Side-chain substitutions in a minibinder against a bacterial acetyltransferase

The target, ribosomal protein S18-alanine N-acetyltransferase: MTSIINVTPQNQDVHLDRILTIETLSFTSPWSPNAFAEEVRNPISRLWVLVVNKALMGYICFWMFDTEIQVLNIAVHPKARGRGFAEHLLAKMIESGMSKGIHQVWLEVRLSNLAAQGLYRKLGFEEVGRRPRYYKDTNEDAIVMSLTLSEGIIQRRVAN

The starting design, a 64-residue minibinder: SDTPLETLLRLRKYLKLFFERKLPNMRVMGASEEAIERAIERYEEYKKIVEALIKRQKARDARQ

Predicted complex (target, then binder):
């Protein structure tokens, strides 16, 4: 049984400890418990968890506002990687954004994180620029990637 | 659970943070100065709406 659950103020206590475990295992500069709690209360934010057979496998946090999504955080438990769970979370976010009129999805990714970059390109994201020394823990550059959701339709309309 | 006023105050905060992230992304993508100006104008419009809602909510709460 695979499900995506939106984390709310009412259910966050069920999920937060597992989110924090994955976060600490995944990042050298993990978000604090308060950072997750703030996003749960943020009206433009979504925090989704992926649950497989009652086990929390990963999560995604993103802002959805106006015509854009900004991805803030995504992680999958290290023991659950390579099973398509991050791709599933991203695909569901993209699907939700399309149904709500989102035209652009943004994310930042470490220059050194080739696996994540490959996944984002598979989903249609393209590098559009870089931010020097964006990640303060390592002074590593960020690659800025973007996915445009409605571009092909616009080109056909103009041709006539 | 947040009160209606607390929710509006959070919306104001995160609206500002949203556009502070959006504008640099637009510049990285090579957006024109005109497109940047339009985005700033949209932020100011949203901000005006949210500030009016906050003012109305404070007046409502004061009557309780």
């Amino acid at each position: 049984m695979t499900s995506i659950i939106n984390v709310t103020p009412q259910n966050q206590d069920v999920h937060l400890d597992r989110i924090l475990t994955i976060e600490t295992l995944s990042f050298t500069s993990p978000w604090s418990p308060n950072a997750f709690a703030e996003e749960v209360r943020n009206p433009i934010s979504r925090l989704w968890v992926l649950v497989v057979n009652k086990a929390l496998m990963g999560y995604i946090c993103f802002w959805m506002f106006d015509t854009e999504i900004q991805v803030l955080n995504i992680a999958v438990h290290p023991k659950a990687r390579g099973r398509g769970f991050a791709e599933h979370l991203l695909a569901k976010m993209i699907e939700s954004g399309m149904s709500k009129g989102i035209h652009q999805v943004w994310l930042e990714v470490r220059l050194s994180n080739l696996a994540a970059q490959g996944l984002y390109r598979k989903l249609g994201f393209e590098e559009v620029g870089r931010r020097p020394r964006y990640y303060k823990d390592t002074n590593e550059d960020a690659i800025v990637m973007s996915l445009t959701l409605s571009e092909g339709i616009i080109q056909r309309r103009v041709a006539n | 659970s947040d009160t209606p006023l607390e929710t509006l105050l959070r919306l104001r905060k995160y609206l500002k943070l949203f556009f502070e992230r959006k504008l640099p992304n637009m510049r990285v993508m090579g957006a024109s100065e005109e497109a940047i100006e339009r985005a700033i104008e949209r932020y100011e419009e949203y901000k005006k709406i949210v500030e009016a809602l906050i003012k109305r909510q404070k007046a409502r709460d004061a009557r309780q």

The site on the target runs from a helix carrying Glu38 and Arg41, past the loop residues Pro43 and Ile44, and across strands that expose Trp63, Phe65 and Trp106. Polar residues, including Asp66, Glu68, Gln70, Glu108 and Arg131, lie among these nonpolar surfaces. The binder covers the site with its first helix, while Arg42 and Tyr46 reach in from its second. Every structure and every change in binding described here is computed, not measured.

Trial 1 evaluates p.Leu15Val for its effect on binding, and the predicted call is strongly unfavorable. Leu15 in the binder's first helix packs against the target's Phe65, whereas the valine variant cannot be placed reliably on the target. Valine is shorter and less suited to a helix, which may matter in this sequence context. The starting design is kept.

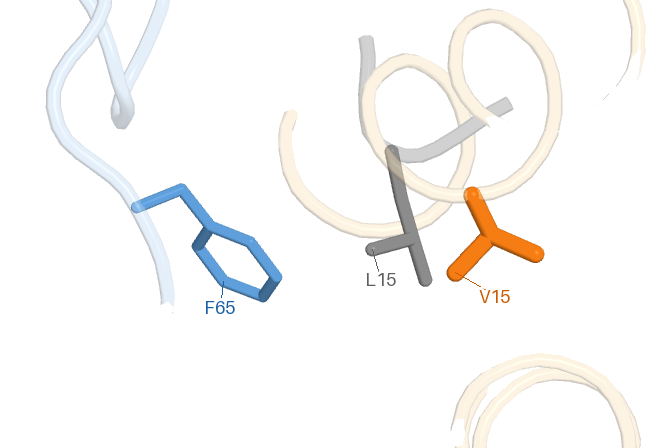
The p.Leu15Val variant is laid onto the earlier pose beside Phe65, with the old side chain gray, the new one orange and the target's residues blue. Only one of the repeated predictions is pictured each time, with dashes for its possible hydrogen bonds; a bond that most other predictions lack is treated as absent in the text.

In trial 2, benchmarked against the best design so far, the p.Arg21Trp variant ranks far lower for predicted binding. The binder's Arg21 lies against the target's Gln70, forms a salt bridge with Glu108 and hydrogen-bonds to Tyr134. Tryptophan packs against Gln70 and hydrogen-bonds to it, but loses the other partners, and the binder's Leu17 comes away from the target's Trp63. This polar spot appears to suit a flexible cation better than a bulky neutral ring.

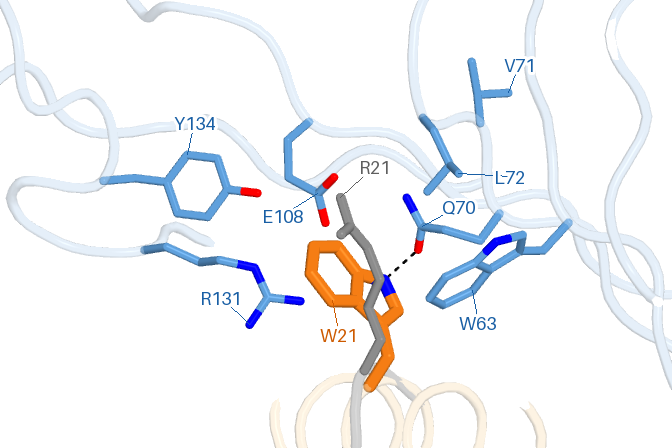
Close-up of p.Arg21Trp with the target's Gln70, Glu108 and Tyr134.

Trial 3 changes the binder by p.Val28Ile and p.Tyr46Asn, and what follows for predicted binding is no net effect. Isoleucine at 28 keeps valine's contacts with the target's Val128 and Val144, though not Gly129. Asparagine at 46 only grazes the target's Phe65, giving up tyrosine's packing there and its hydrogen bond to Asp66. The binder's Lys22 meanwhile trades its salt bridge with Glu68 for one with Asp66. Tyr46 seems dispensable in this combination, but the pair is not adopted.

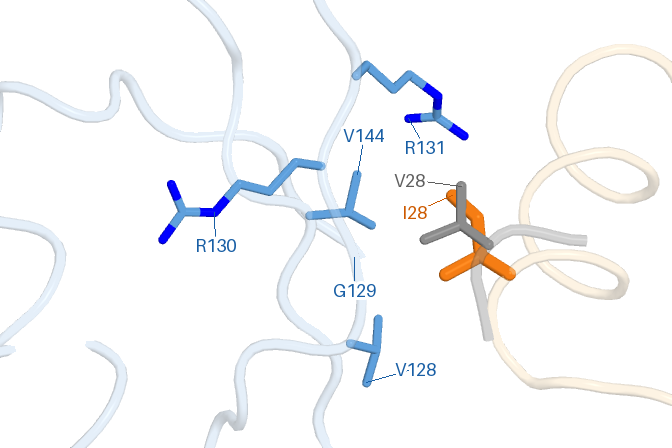
Close-up of p.Val28Ile with the target's Val128, Gly129 and Val144.

Trial 4 evaluates p.Val28Leu with p.Met29Arg, and the prediction is strongly unfavorable. The binder's Val28 sits on the target's Val128, Gly129 and Val144, and Met29 on Trp106 and Val128. The variant has no dependable bound structure. A long, charged arginine may fit this largely nonpolar patch poorly, but leucine's different shape could equally be responsible.

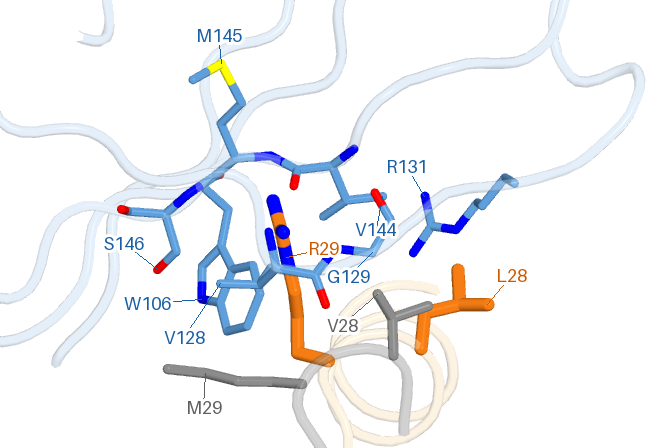
The variant with p.Val28Leu and p.Met29Arg is laid onto the earlier pose near the target's Trp106, Val128 and Val144.

In trial 5, the p.Phe18Ile variant ranks far below the best design so far for predicted binding. The binder's Phe18 packs against the target's Ile44, Trp63 and Phe65, and with isoleucine the binding arrangement becomes uncertain. Hydrophobicity alone is evidently insufficient. A short, branched side chain probably cannot span these residues as the flat ring does.

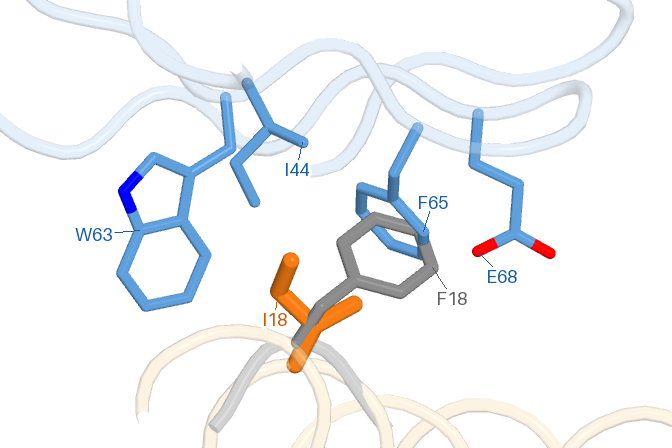
Close-up of p.Phe18Ile with the target's Ile44, Trp63 and Phe65.

Trial 6 introduces p.Tyr14Lys, and severe impairment of predicted binding follows. The binder's Tyr14 hydrogen-bonds to the target's Glu38 while its ring packs against Asn42, Ile44 and Trp63. No trustworthy complex emerges with lysine. Although lysine could in principle pair with Glu38, it is unlikely to replace the ring's broad packing surface.

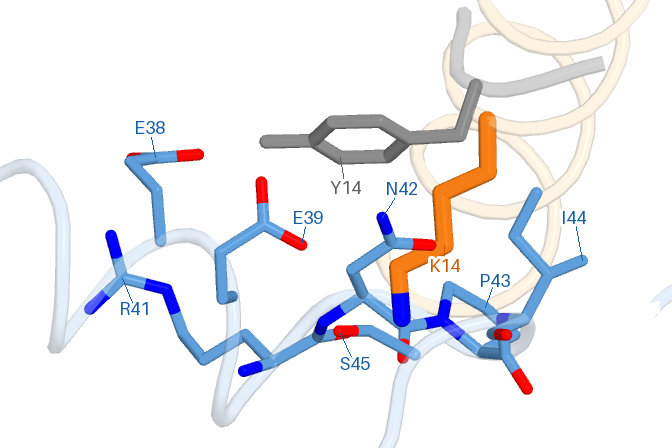
The p.Tyr14Lys variant is laid onto the earlier pose near the target's Glu38, Asn42 and Ile44.

Trial 7 evaluates p.Leu17Glu, and the computed call is strongly unfavorable. The binder's Leu17 rests on the target's Trp63, while the glutamate variant finds no convincing position on the target. A carboxylate pressed against an indole would give up water without gaining a countercharge, a plausible reason for the loss.

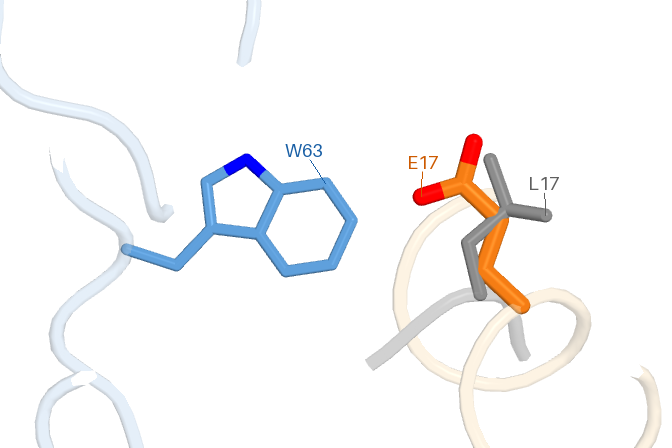
The p.Leu17Glu variant is laid onto the earlier pose beside the target's Trp63.

In trial 8, the variant with p.Arg21Lys and p.Arg42Glu ranks about equally with the best design so far for predicted binding. Lysine at 21 preserves arginine's contacts with the target's Gln70, Glu108 and Tyr134, though it approaches the like-charged Arg131. Glutamate at 42 replaces a salt bridge to the target's Asp66 with a potentially repulsive pairing. The tie suggests that either cation serves at 21 and that the bridge from 42 contributes little, although the effects could offset each other. The starting design is retained.

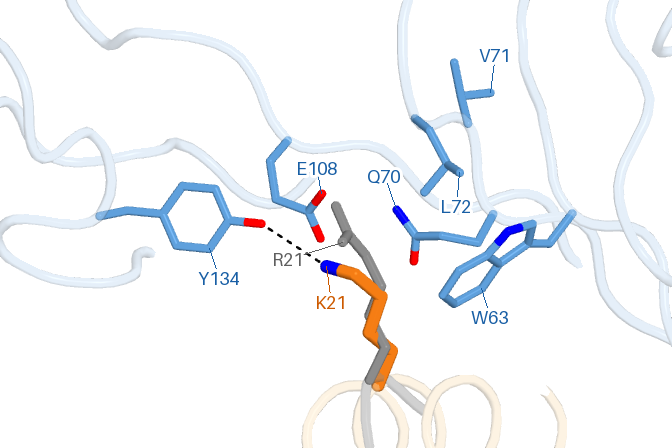
Close-up of p.Arg21Lys with the target's Gln70, Glu108 and Tyr134.

Trial 9 changes the binder by p.Leu11Ile, and the predicted result is severe impairment. The binder's Leu11 packs against the target's Pro43, but the isoleucine variant cannot be positioned with confidence. The side chains are isomers, so size is not the explanation. Branching next to the backbone may disturb the helix or its fit against the proline.

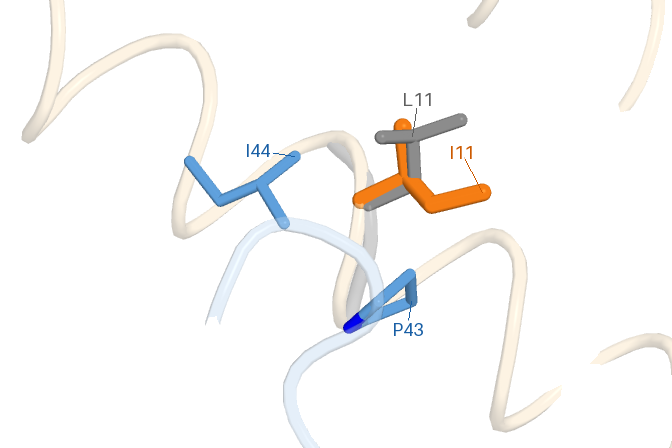
Close-up of p.Leu11Ile with the target's Pro43 and Ile44.

Trial 10 evaluates p.Leu17Gly, and the call for predicted binding is strongly unfavorable. Glycine removes the binder side chain that covers the target's Trp63, and the complex is left poorly defined. Glycine also tends to destabilize helices. Taken with the glutamate result, this suggests that position 17 needs nonpolar bulk, and that avoiding a charge is not enough.

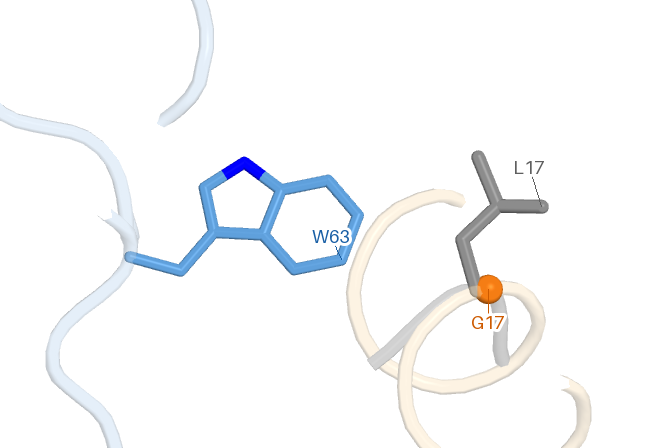
The p.Leu17Gly variant is laid onto the earlier pose next to the target's Trp63.

In trial 11, the variant with p.Leu15Val and p.Met29Ala ranks far above the best design so far for predicted binding. Val15 still touches the target's Phe65, and Ala29 keeps methionine's partners, Trp106 and Val128. The binder's Lys22 gains a salt bridge to Asp66 and its Asn25 a hydrogen bond to Glu108, while its Phe19 and Val28 lose touch with Phe65 and Val128, respectively.

Since p.Leu15Val alone fares badly in trial 1, alanine at 29 is what separates those two variants. Its small side chain may let the helix settle better against the target's strands. Whether valine helps or is merely tolerated is unknown, because alanine is not tested alone. Both substitutions are carried forward.

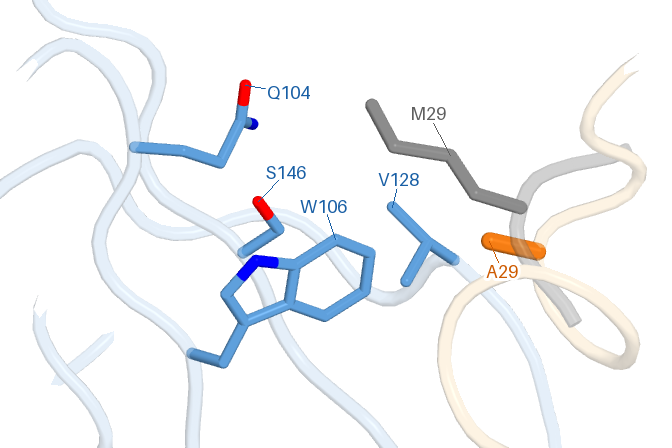
Close-up of p.Met29Ala with the target's Trp106 and Val128.

Trial 12 changes this new design by p.Leu11Val and p.Val28Leu, and predicted binding is greatly impaired. Val11 still meets the target's Pro43, and Leu28 keeps Arg131 and Val144 but loses Gly129. Hydrogen bonds from the binder's Arg21 to Tyr134 and from its Asn25 to Glu108 disappear. Either substitution could be responsible: valine branches at the beta carbon like the isoleucine of trial 9, and Leu28 also appears in trial 4.

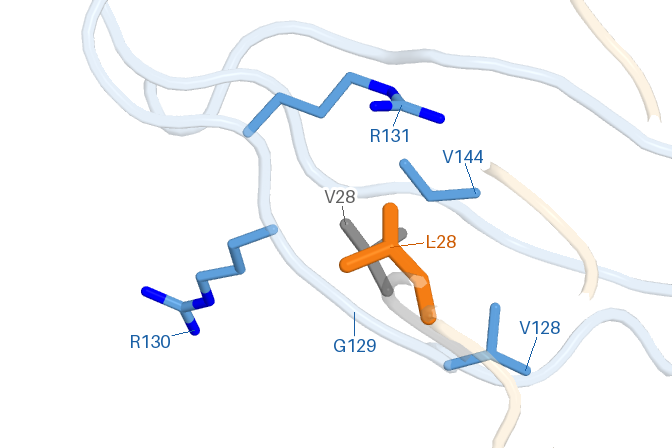
Close-up of p.Val28Leu with the target's Gly129, Arg131 and Val144.

Trial 13 evaluates p.Thr7Val with p.Ala29Phe, and the computed verdict is strongly unfavorable. The binder's Thr7 only brushes the target's Pro43, whereas Ala29 sits against Trp106 and Val128. The variant yields no reliable bound model. Crowding by phenylalanine would fit the pattern at position 29, though a contribution from Val7 cannot be excluded.

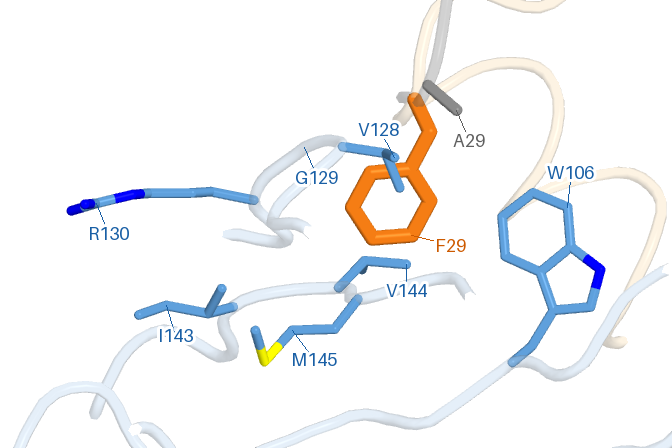
The variant carrying p.Ala29Phe is laid onto the earlier pose near the target's Trp106 and Val128.

In trial 14, benchmarked against the best design so far, the p.Pro24Asp variant ranks higher for predicted binding. The binder's Pro24 scarcely reaches the target's Arg131, whereas aspartate forms a salt bridge with it. The binder's Tyr14 and Phe19 gain packing against Glu38 and Phe65, respectively, although its Arg21 leaves Trp63 and its Asn25 loses the hydrogen bond to Glu108. Charge pairing is the likely benefit, and removing a proline may also relax the helix. This substitution is carried forward.

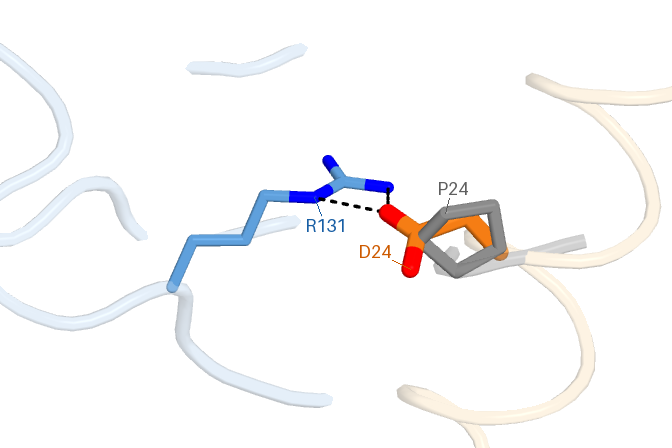
Close-up of p.Pro24Asp with the target's Arg131.

Trial 15 introduces p.Asn25Leu and p.Arg42Met, with no net effect on predicted binding. Leucine at 25 gives up asparagine's hydrogen bonds to the target's Gln70 and Arg131 but packs against Gln70 and Trp106. Methionine at 42 loses the salt bridge to the target's Asp66, as does the binder's Lys22. New hydrogen bonds to Gln70 from the binder's Arg21 and the backbone at Phe18 may help compensate. The pair is not adopted.

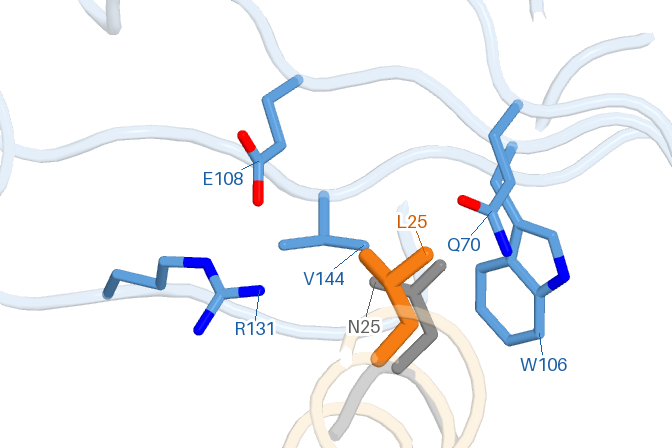
Close-up of p.Asn25Leu with the target's Gln70, Trp106 and Arg131.

Trial 16 evaluates p.Phe18Arg with p.Tyr46Phe, and the predicted call is unfavorable. Arginine at 18 still lies against the target's Ile44, Trp63 and Phe65 and adds a hydrogen bond to the Phe65 backbone, but loses contact with Glu68. Phenylalanine at 46 keeps tyrosine's packing without its hydrogen bond to Asp66. The binder's Leu17, Phe19 and Lys22 also lose contacts. As trial 3 tolerates the loss of Tyr46, a charge in the nonpolar patch is the likelier cause, though it is not isolated.

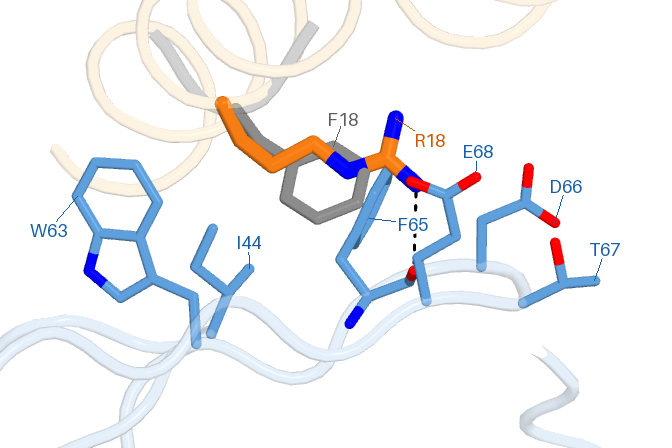
Close-up of p.Phe18Arg with the target's Ile44, Trp63, Phe65 and Glu68.

The best design overall comes from trial 14 and carries p.Leu15Val, p.Pro24Asp and p.Met29Ala. Its predicted binding is far better than that of the start, and its interface is modelled with confidence.

The final sequence: SDTPLETLLRLRKYVKLFFERKLDNMRVAGASEEAIERAIERYEEYKKIVEALIKRQKARDARQ

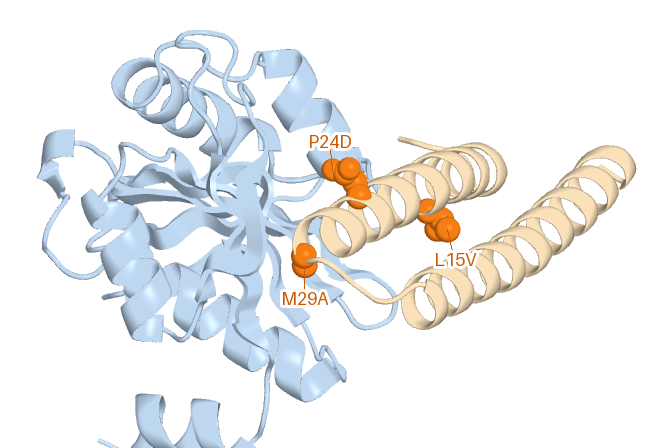
The final complex shows the target in pale blue and the binder in pale orange, with side chains that differ from the start as orange spheres.

Against this target, the predictions favor a nonpolar core on the binder's first helix: leucine at 11 against the target's Pro43, tyrosine at 14 reaching Glu38 and Trp63, leucine at 17 on Trp63, and phenylalanine at 18 across Ile44, Trp63 and Phe65. Further along, they favor a cation at 21 for the target's Glu108, aspartate at 24 for Arg131, valine or perhaps isoleucine at 28, and a small alanine at 29 against Trp106 and Val128. Binder positions 25, 42 and 46 appear more permissive, on the evidence of paired substitutions.

The predictions disfavor charges in the core, glycine at 17, beta-branching at 11 or 18, tryptophan at 21 and, less certainly, leucine at 28 or large side chains at 29. Valine at 15 is supported only alongside alanine at 29, so the two are best kept together.